Interviewer: The target is ribosome-binding factor A from Chloroflexota, possibly a single domain of it: MTRRQEQLNSQMMEILSTVVQSEMQDPRLQMLNVTRIQVNRDASHAMIYVVSLDKEHTPEEIETALGHAKGFLRSVLAQTLDLRHTPDLTFRYDKAAEGTERIMSLFDQIAEERSKNPPHFDEEPNE

The starting design is a 79-residue minibinder: SLKKKLEQQLIEFYSVLEKARKKKFSLEDINLIFIAFQIIVIEIVKKNGGSEELKMEYLDKLKEINKKERKKIVKERNQ

In silico complex, binder last:
Amino acid sequence: MTRRQEQLNSQMMEILSTVVQSEMQDPRLQMLNVTRIQVNRDASHAMIYVVSLDKEHTPEEIETALGHAKGFLRSVLAQTLDLRHTPDLTFRYDKAAEGTERIMSLFDQIAEERSKNPPHFDEEPNE
Amino acid sequence: SLKKKLEQQLIEFYSVLEKARKKKFSLEDINLIFIAFQIIVIEIVKKNGGSEELKMEYLDKLKEINKKERKKIVKERNQ
């Protein structure tokens, strides 16, 4: 990724992470988190990966609701970043991030200096 | 007590975020750590029969810690 892509990616990550956590009106989007963003080379398009901590809605329902909120989210980006050309957004539910592998890898990196146990989120093997 | 367990998670989150910052984790990876702690809070409240209000209180506290620590990261990387 170029330096310009990296900067835009970081800015979009900060803005969208905040907005989906606190400014979404749709009840299906109330527990949403952005996991990663992929901006293409000319910044015309961004793929936004999300997970929902609300187990009552399917990935498909979440993606549909985000499709309806796309205009709002693009408007927030345009205003906040003062962009002349705001990337088009596509949303995808991040099924891989729901898996624990990537998160466990991060905790393993942190724990190398100490215990190898993740921070207290599994008290039973099956939970 | 339930509140004690939740307070311990806030302390642990702050400690983990500090280590991740020192190890130069990406903002994306830091957000994944934040997601993991949100899951932990939700499960602790669920397993202990806590209220929706208590759950949201501690999720908001995690959010504030995350916001503060991300500001430090952005500031450090702009210097």

Where do they meet?

Designer: The binder's second helix lies across target strand residues N33, V34 and T35 and reaches I103, L106 and F107 on a target helix. Its first helix meets target F107 and I110, and its third meets target E14 and Q21. All the structures and binding outcomes here are computed, not measured.

Interviewer: Taking that design as the baseline, rate F37A with I40K as a change to binding.

Designer: Highly beneficial, the predictions say. Binder I40 rested on target F121, whereas K40 lies against target M104 and F107 and forms a salt bridge with D108. Lysine suits such a spot, with a greasy stem and a charged tip. Binder A37 gives up most of phenylalanine's contact with F107, and the pose shifts, bringing binder V16 onto target I110 and A111. Neither mutation can take sole credit, and both enter the baseline.

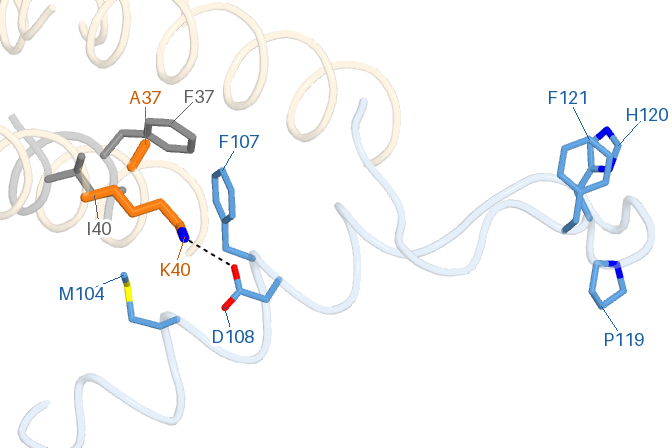
I40K and F37A near target M104, F107 and D108, with old side chains gray, new ones orange and target residues blue. Here and below, any dashes link polar atoms that lie close in one sampled model; the discussion ignores those that don't recur across predictions.

Interviewer: Do E12Y, K23H and I33V together reduce binding?

Designer: Yes, they are predicted to reduce it. Binder position 12 loses target F107, and position 23 loses its salt bridge to target E113. Binder I33 spanned target L106, F107 and I110, but the shorter valine reaches only F107. Any of these losses could matter, and the baseline stays.

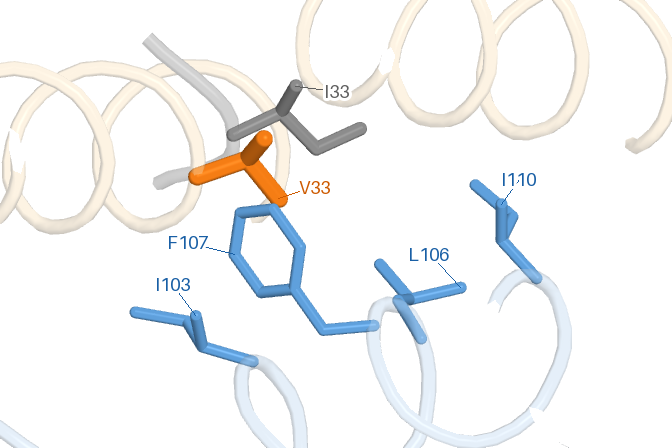
I33V beside target I103, L106, F107 and I110.

Interviewer: Assess whether E12D, L32F and I39E damage binding.

Designer: They do; modelled binding suffers. Binder I39 touched target L53, T100 and M104, while glutamate keeps only L53, plausibly because a charge fits that largely nonpolar patch poorly. Binder F32 trades target L106 for A97, and the pose moves. Binder D12 leaves target F107 for I110 and a salt bridge with R114, which doesn't rescue the variant.

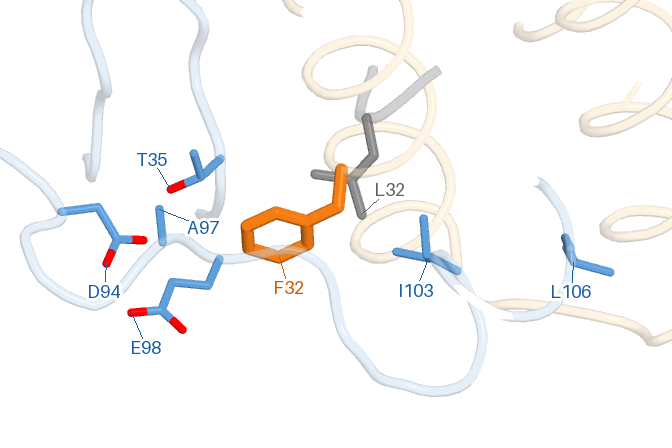
L32F among target T35, A97, I103 and L106.

Interviewer: If V16W were made, would you call the result a stronger or weaker binder?

Designer: Weaker, by prediction. Binder V16 fits against target F107, I110 and A111. Tryptophan keeps the first two but loses A111, and the pose shifts, taking binder E12 and I33 off F107. I infer that the large ring cannot settle into valine's space.

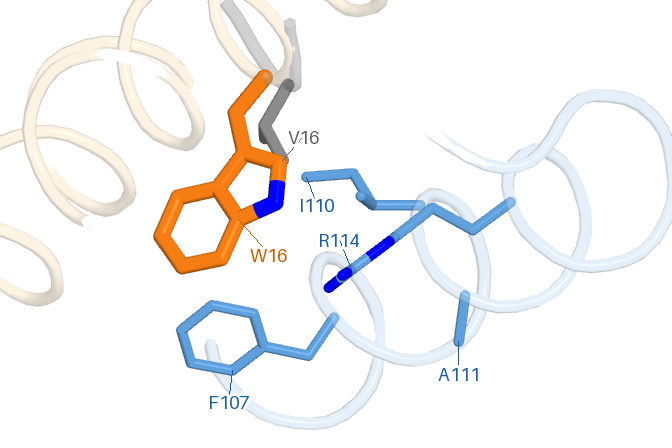
V16W near target F107, I110, A111 and R114.

Interviewer: How does the L59E variant stack up against the baseline?

Designer: Far behind it in predicted binding. Both leucine and glutamate at this third-helix position touch target M31, so the contacts alone don't explain the drop. One possibility is the cost of shielding a negative charge from water beside a methionine.

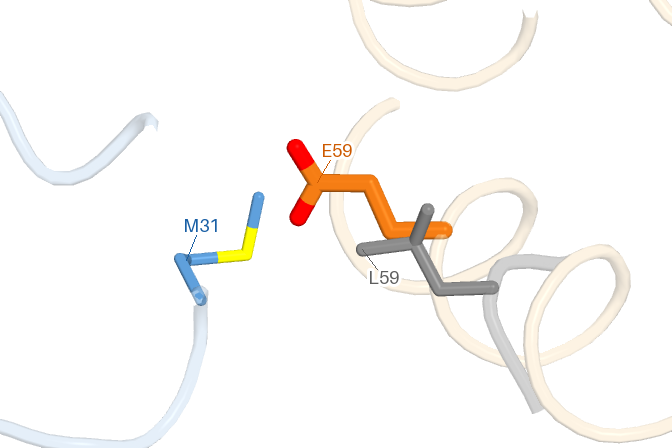
L59E next to target M31.

Interviewer: Rate the combination of V16T, K23Q and K40I.

Designer: Harmful, most likely. Binder T16 misses target A111, and Q23 drops the salt bridge to target E113. Returning binder position 40 to isoleucine keeps target F107 but gives up M104 and the D108 salt bridge. That is consistent with lysine being useful there, though the other mutations blur the comparison.

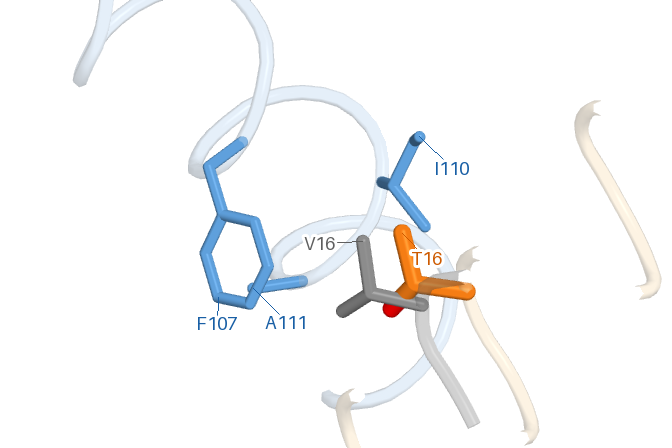
V16T beside target F107, I110 and A111.

Interviewer: Do V16F, F34Y and I39L reduce binding?

Designer: Yes, sharply, in the model. Of valine's target partners, binder F16 retains only F107. Binder L39 keeps target L53 but loses T100 and M104, suggesting that isoleucine's shape matters as well as its greasiness. Binder Y34 turns a packing contact with target Q21 into a hydrogen bond, but the set still loses.

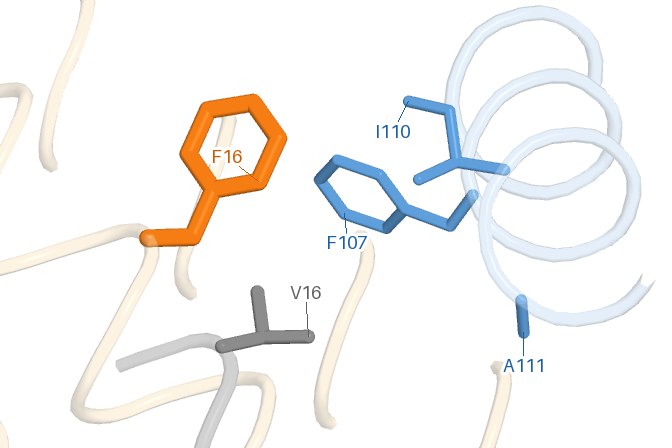
V16F with target F107, I110 and A111.

Interviewer: Assess whether A37K damages binding.

Designer: It does; predicted binding suffers badly. Binder A37 only grazes target F107, and lysine finds no lasting partner. Meanwhile binder E12 loses target F107, I33 loses target I110, and K23 loses its salt bridge. A long, charged side chain here probably disturbs how its neighbours sit on the target helix.

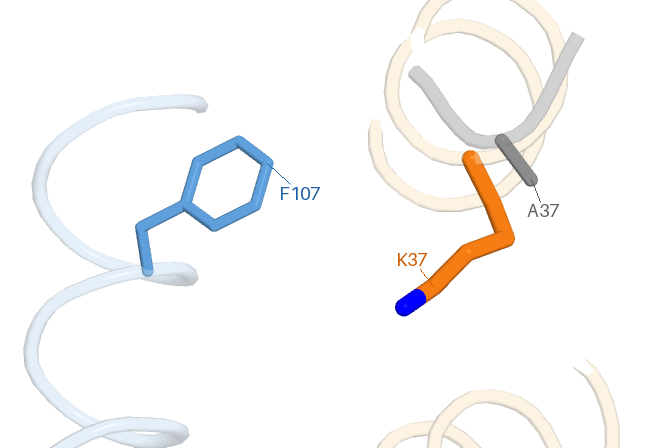
A37K near target F107.

Interviewer: With I33P, would you expect a stronger or weaker binder?

Designer: I'd expect a much weaker one. Binder I33 presses against target L106, F107 and I110, and proline hardly reaches any of them. Proline also lacks the backbone hydrogen a helix needs, so it may distort the binder's second helix as well as thinning the packing.

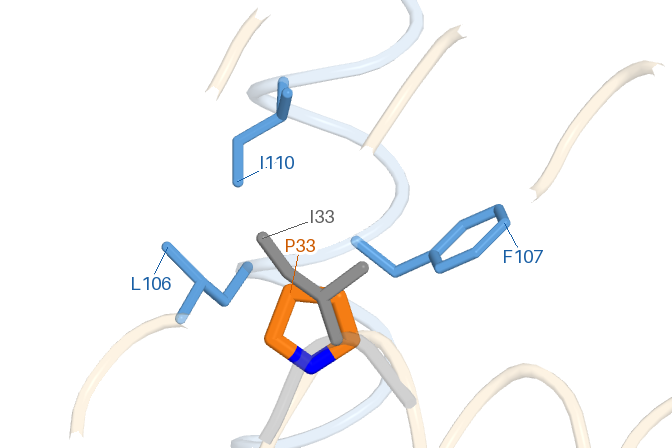
I33P facing target L106, F107 and I110.

Interviewer: How does V16S with D29A stack up against the baseline?

Designer: Behind it, as modelled. Small, polar serine at binder position 16 holds none of target F107, I110 and A111. Binder D29 had only a glancing contact with target L106, which alanine loses. The serine looks the likelier cause, but this variant doesn't separate them.

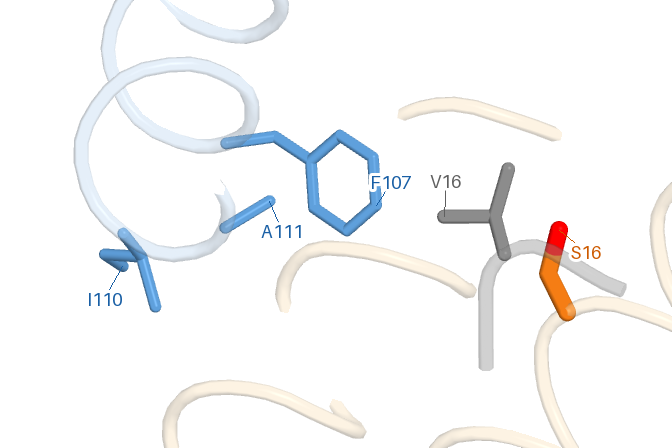
V16S near target F107, I110 and A111.

Interviewer: Rate E12M as a change to binding.

Designer: Neutral, most likely. Binder E12 lies against target F107, and methionine keeps that contact while adding A111. The extra nonpolar contact brings no clear predicted gain, so the baseline keeps glutamate.

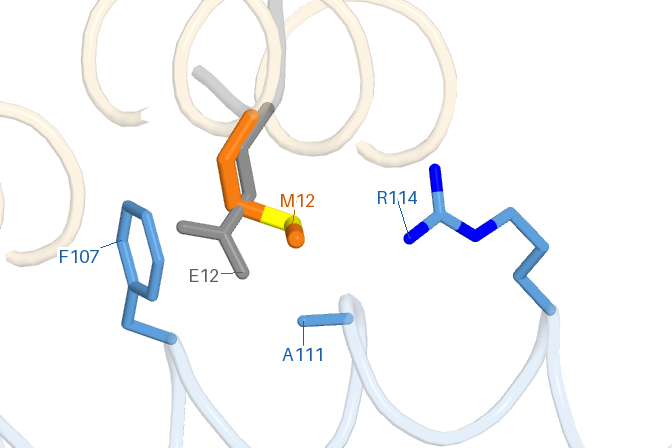
E12M beside target F107, A111 and R114.

Interviewer: Do V16L and K40R reduce binding?

Designer: Yes, predicted binding falls, conservative as both mutations are. Binder L16 keeps target F107 and I110 but misses A111. Binder R40 preserves the salt bridge to target D108 and the contact with F107, yet loses M104. Matching the chemical class apparently isn't enough at one or both positions.

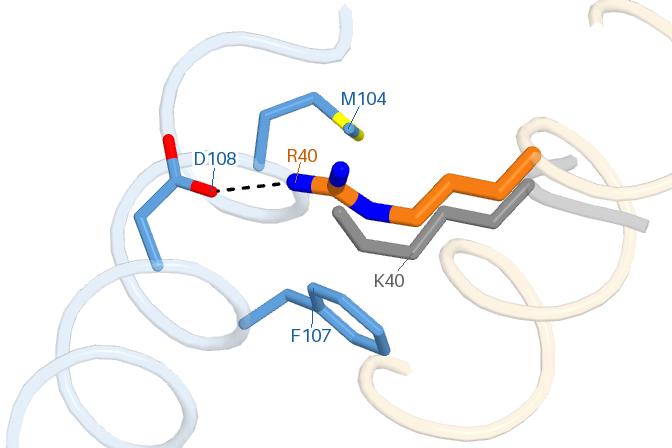
K40R with target M104, F107 and D108.

Interviewer: Assess whether F13L damages binding.

Designer: It doesn't; modelled binding improves, and L13 joins the baseline. Both side chains merely brush target F107, so the gains lie elsewhere. Binder K19 hydrogen-bonds to the backbone of target I110, while binder K67 and R70 pack against target T18 and E14, respectively. The smaller residue may let the binder's helices settle differently.

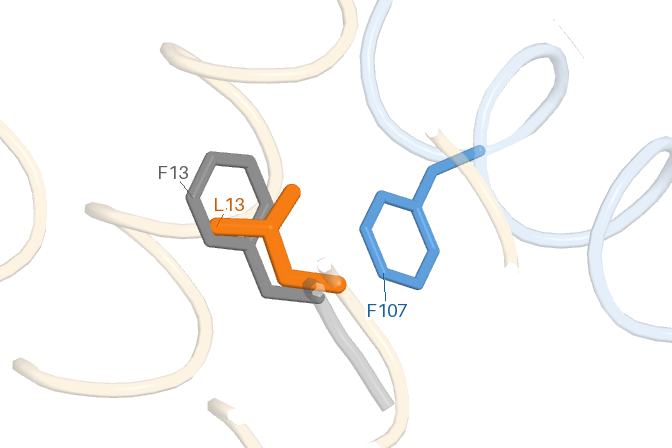
F13L near target F107.

Interviewer: If V16T were made on its own, would the binder be stronger or weaker?

Designer: Weaker, the computation says. Threonine has nearly valine's shape, with a hydroxyl replacing one methyl group. It keeps target F107 and I110 but loses A111, which suggests this spot wants both of valine's nonpolar branches.

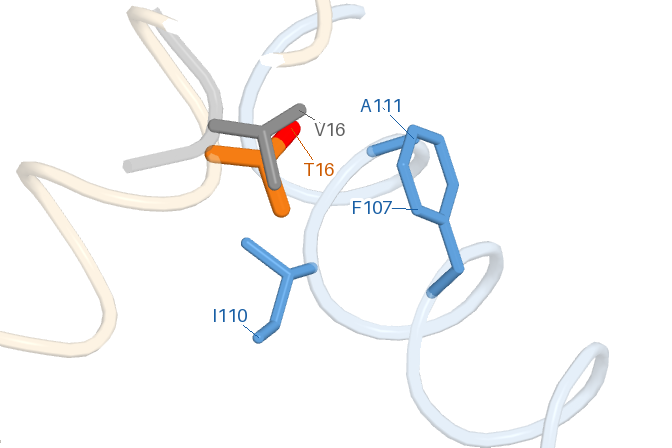
V16T against target F107, I110 and A111.

Interviewer: How does K3E stack up against the baseline?

Designer: Behind it in predicted binding. Neither residue at binder position 3 holds a steady contact with the target. Farther away, binder K63 moves its hydrogen bond from the backbone of target Q21 to that of Q30, and binder K67 loses target T18. The contacts don't show how the charge reversal would cause this.

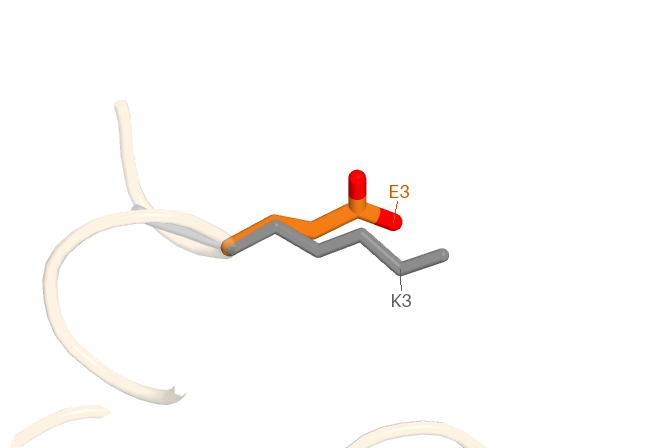
K3E, with the old binder laid onto the new pose and no target residue close enough to draw.

Interviewer: Rate L59V together with R70P.

Designer: Very harmful, most likely. Binder V59 still touches target M31. Binder R70 lay along target E14 and S17 and hydrogen-bonded to T18, and proline does none of that. Nearby, binder V74 loses target S10 and E14. I suspect proline disrupts the third helix, although valine may contribute to the drop.

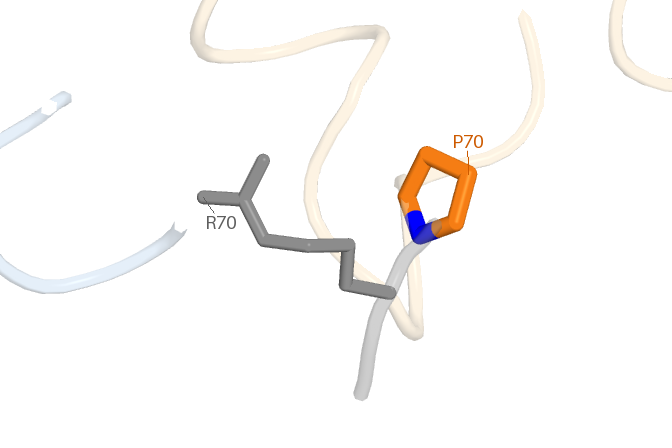
R70P, with the old binder laid onto the new pose and no target residue near enough to show.

Interviewer: Do K23Q, F34H and N66G reduce binding?

Designer: No, they are predicted to increase it, and all three are carried forward. Binder F34 has no steady target contact in this baseline, whereas histidine's polar ring hydrogen-bonds to target Q21. Binder N66 had bonded to Q21, and glycine gives that up, so the partner effectively changes hands. Binder Q23 only skims target E113, where lysine made a salt bridge. The histidine is an appealing explanation, but nothing isolates it.

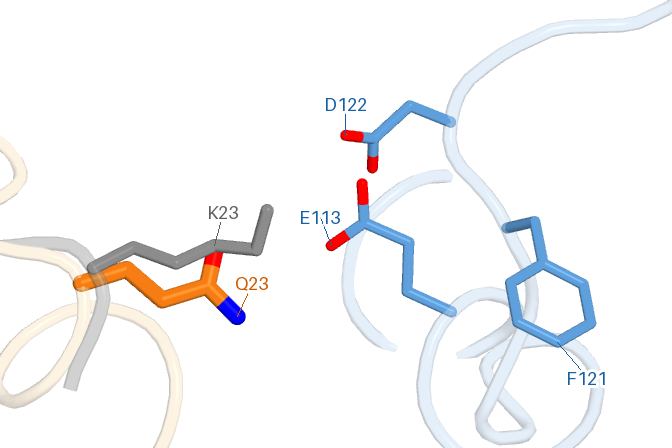
K23Q near target E113, F121 and D122.

Interviewer: Assess whether L13Y with A36F damages binding.

Designer: It does, severely; the prediction no longer settles on a reliable complex, so there are no new contacts to read. In the baseline, binder A36 nestles against target I103, M104 and F107, probably leaving no room for phenylalanine. Tyrosine also restores bulk at binder position 13, where leucine just skirts F107, so either mutation could be responsible.

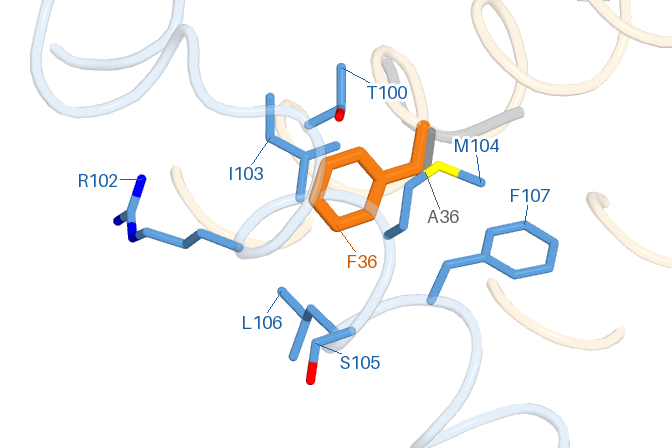
A36F laid onto the earlier design's pose, among target I103, M104, L106 and F107.

Interviewer: If K63G and R70Q were made, would the binder be stronger or weaker?

Designer: Far weaker by prediction, with no dependable placement on the target. Binder K63 packed against target Q21 and hydrogen-bonded to its backbone, while binder R70 engaged target E14, S17 and T18. Glycine has no side chain to offer, and glutamine is shorter than arginine and uncharged. Together they probably loosen the third helix's hold.

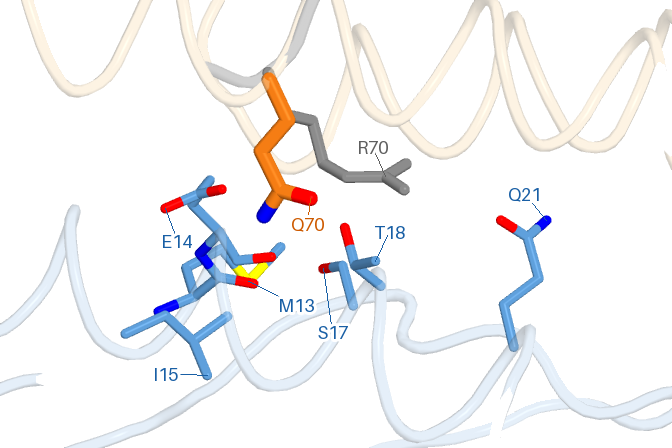
R70Q laid onto the earlier design's pose, near target E14, S17, T18 and Q21.

Interviewer: Which design comes out best overall?

Designer: The one carrying F13L, K23Q, F34H, F37A, I40K and N66G. It has a confidently modelled interface and far better predicted binding than the start.

Its sequence is: SLKKKLEQQLIELYSVLEKARKQKFSLEDINLIHIAAQIKVIEIVKKNGGSEELKMEYLDKLKEIGKKERKKIVKERNQ

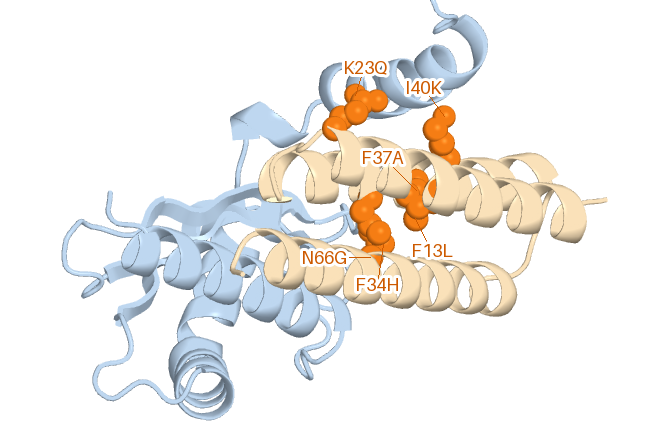
The whole final complex, with the target pale blue, the binder pale orange and side chains that differ from the start as orange spheres.

Interviewer: What does this target want from a binder?

Designer: The predictions favor closely fitted nonpolar side chains around target F107 and its helical neighbours. Binder position 16 prefers valine, since every replacement lost target A111 and every variant carrying one fared worse. Binder I33 spans target L106, F107 and I110, and leucine beats phenylalanine at binder position 13. With less certainty, because these changed in combinations, the predictions favor alanine at binder positions 36 and 37, isoleucine at 39 against target L53 and M104, and lysine at 40 reaching target D108.

On the other side, they favor binder L59 against target M31, and long, positively charged K63 and R70 along the target helix bearing E14, T18 and Q21. Binder H34 adds a hydrogen bond to Q21. Binder position 12 accepts glutamate or methionine, and the salt bridge from position 23 appears dispensable.

They argue against proline in the contacting helices, aromatic bulk at binder positions 16 and probably 36, lysine at 37, and glutamate at 59 or, for unclear reasons, at 3.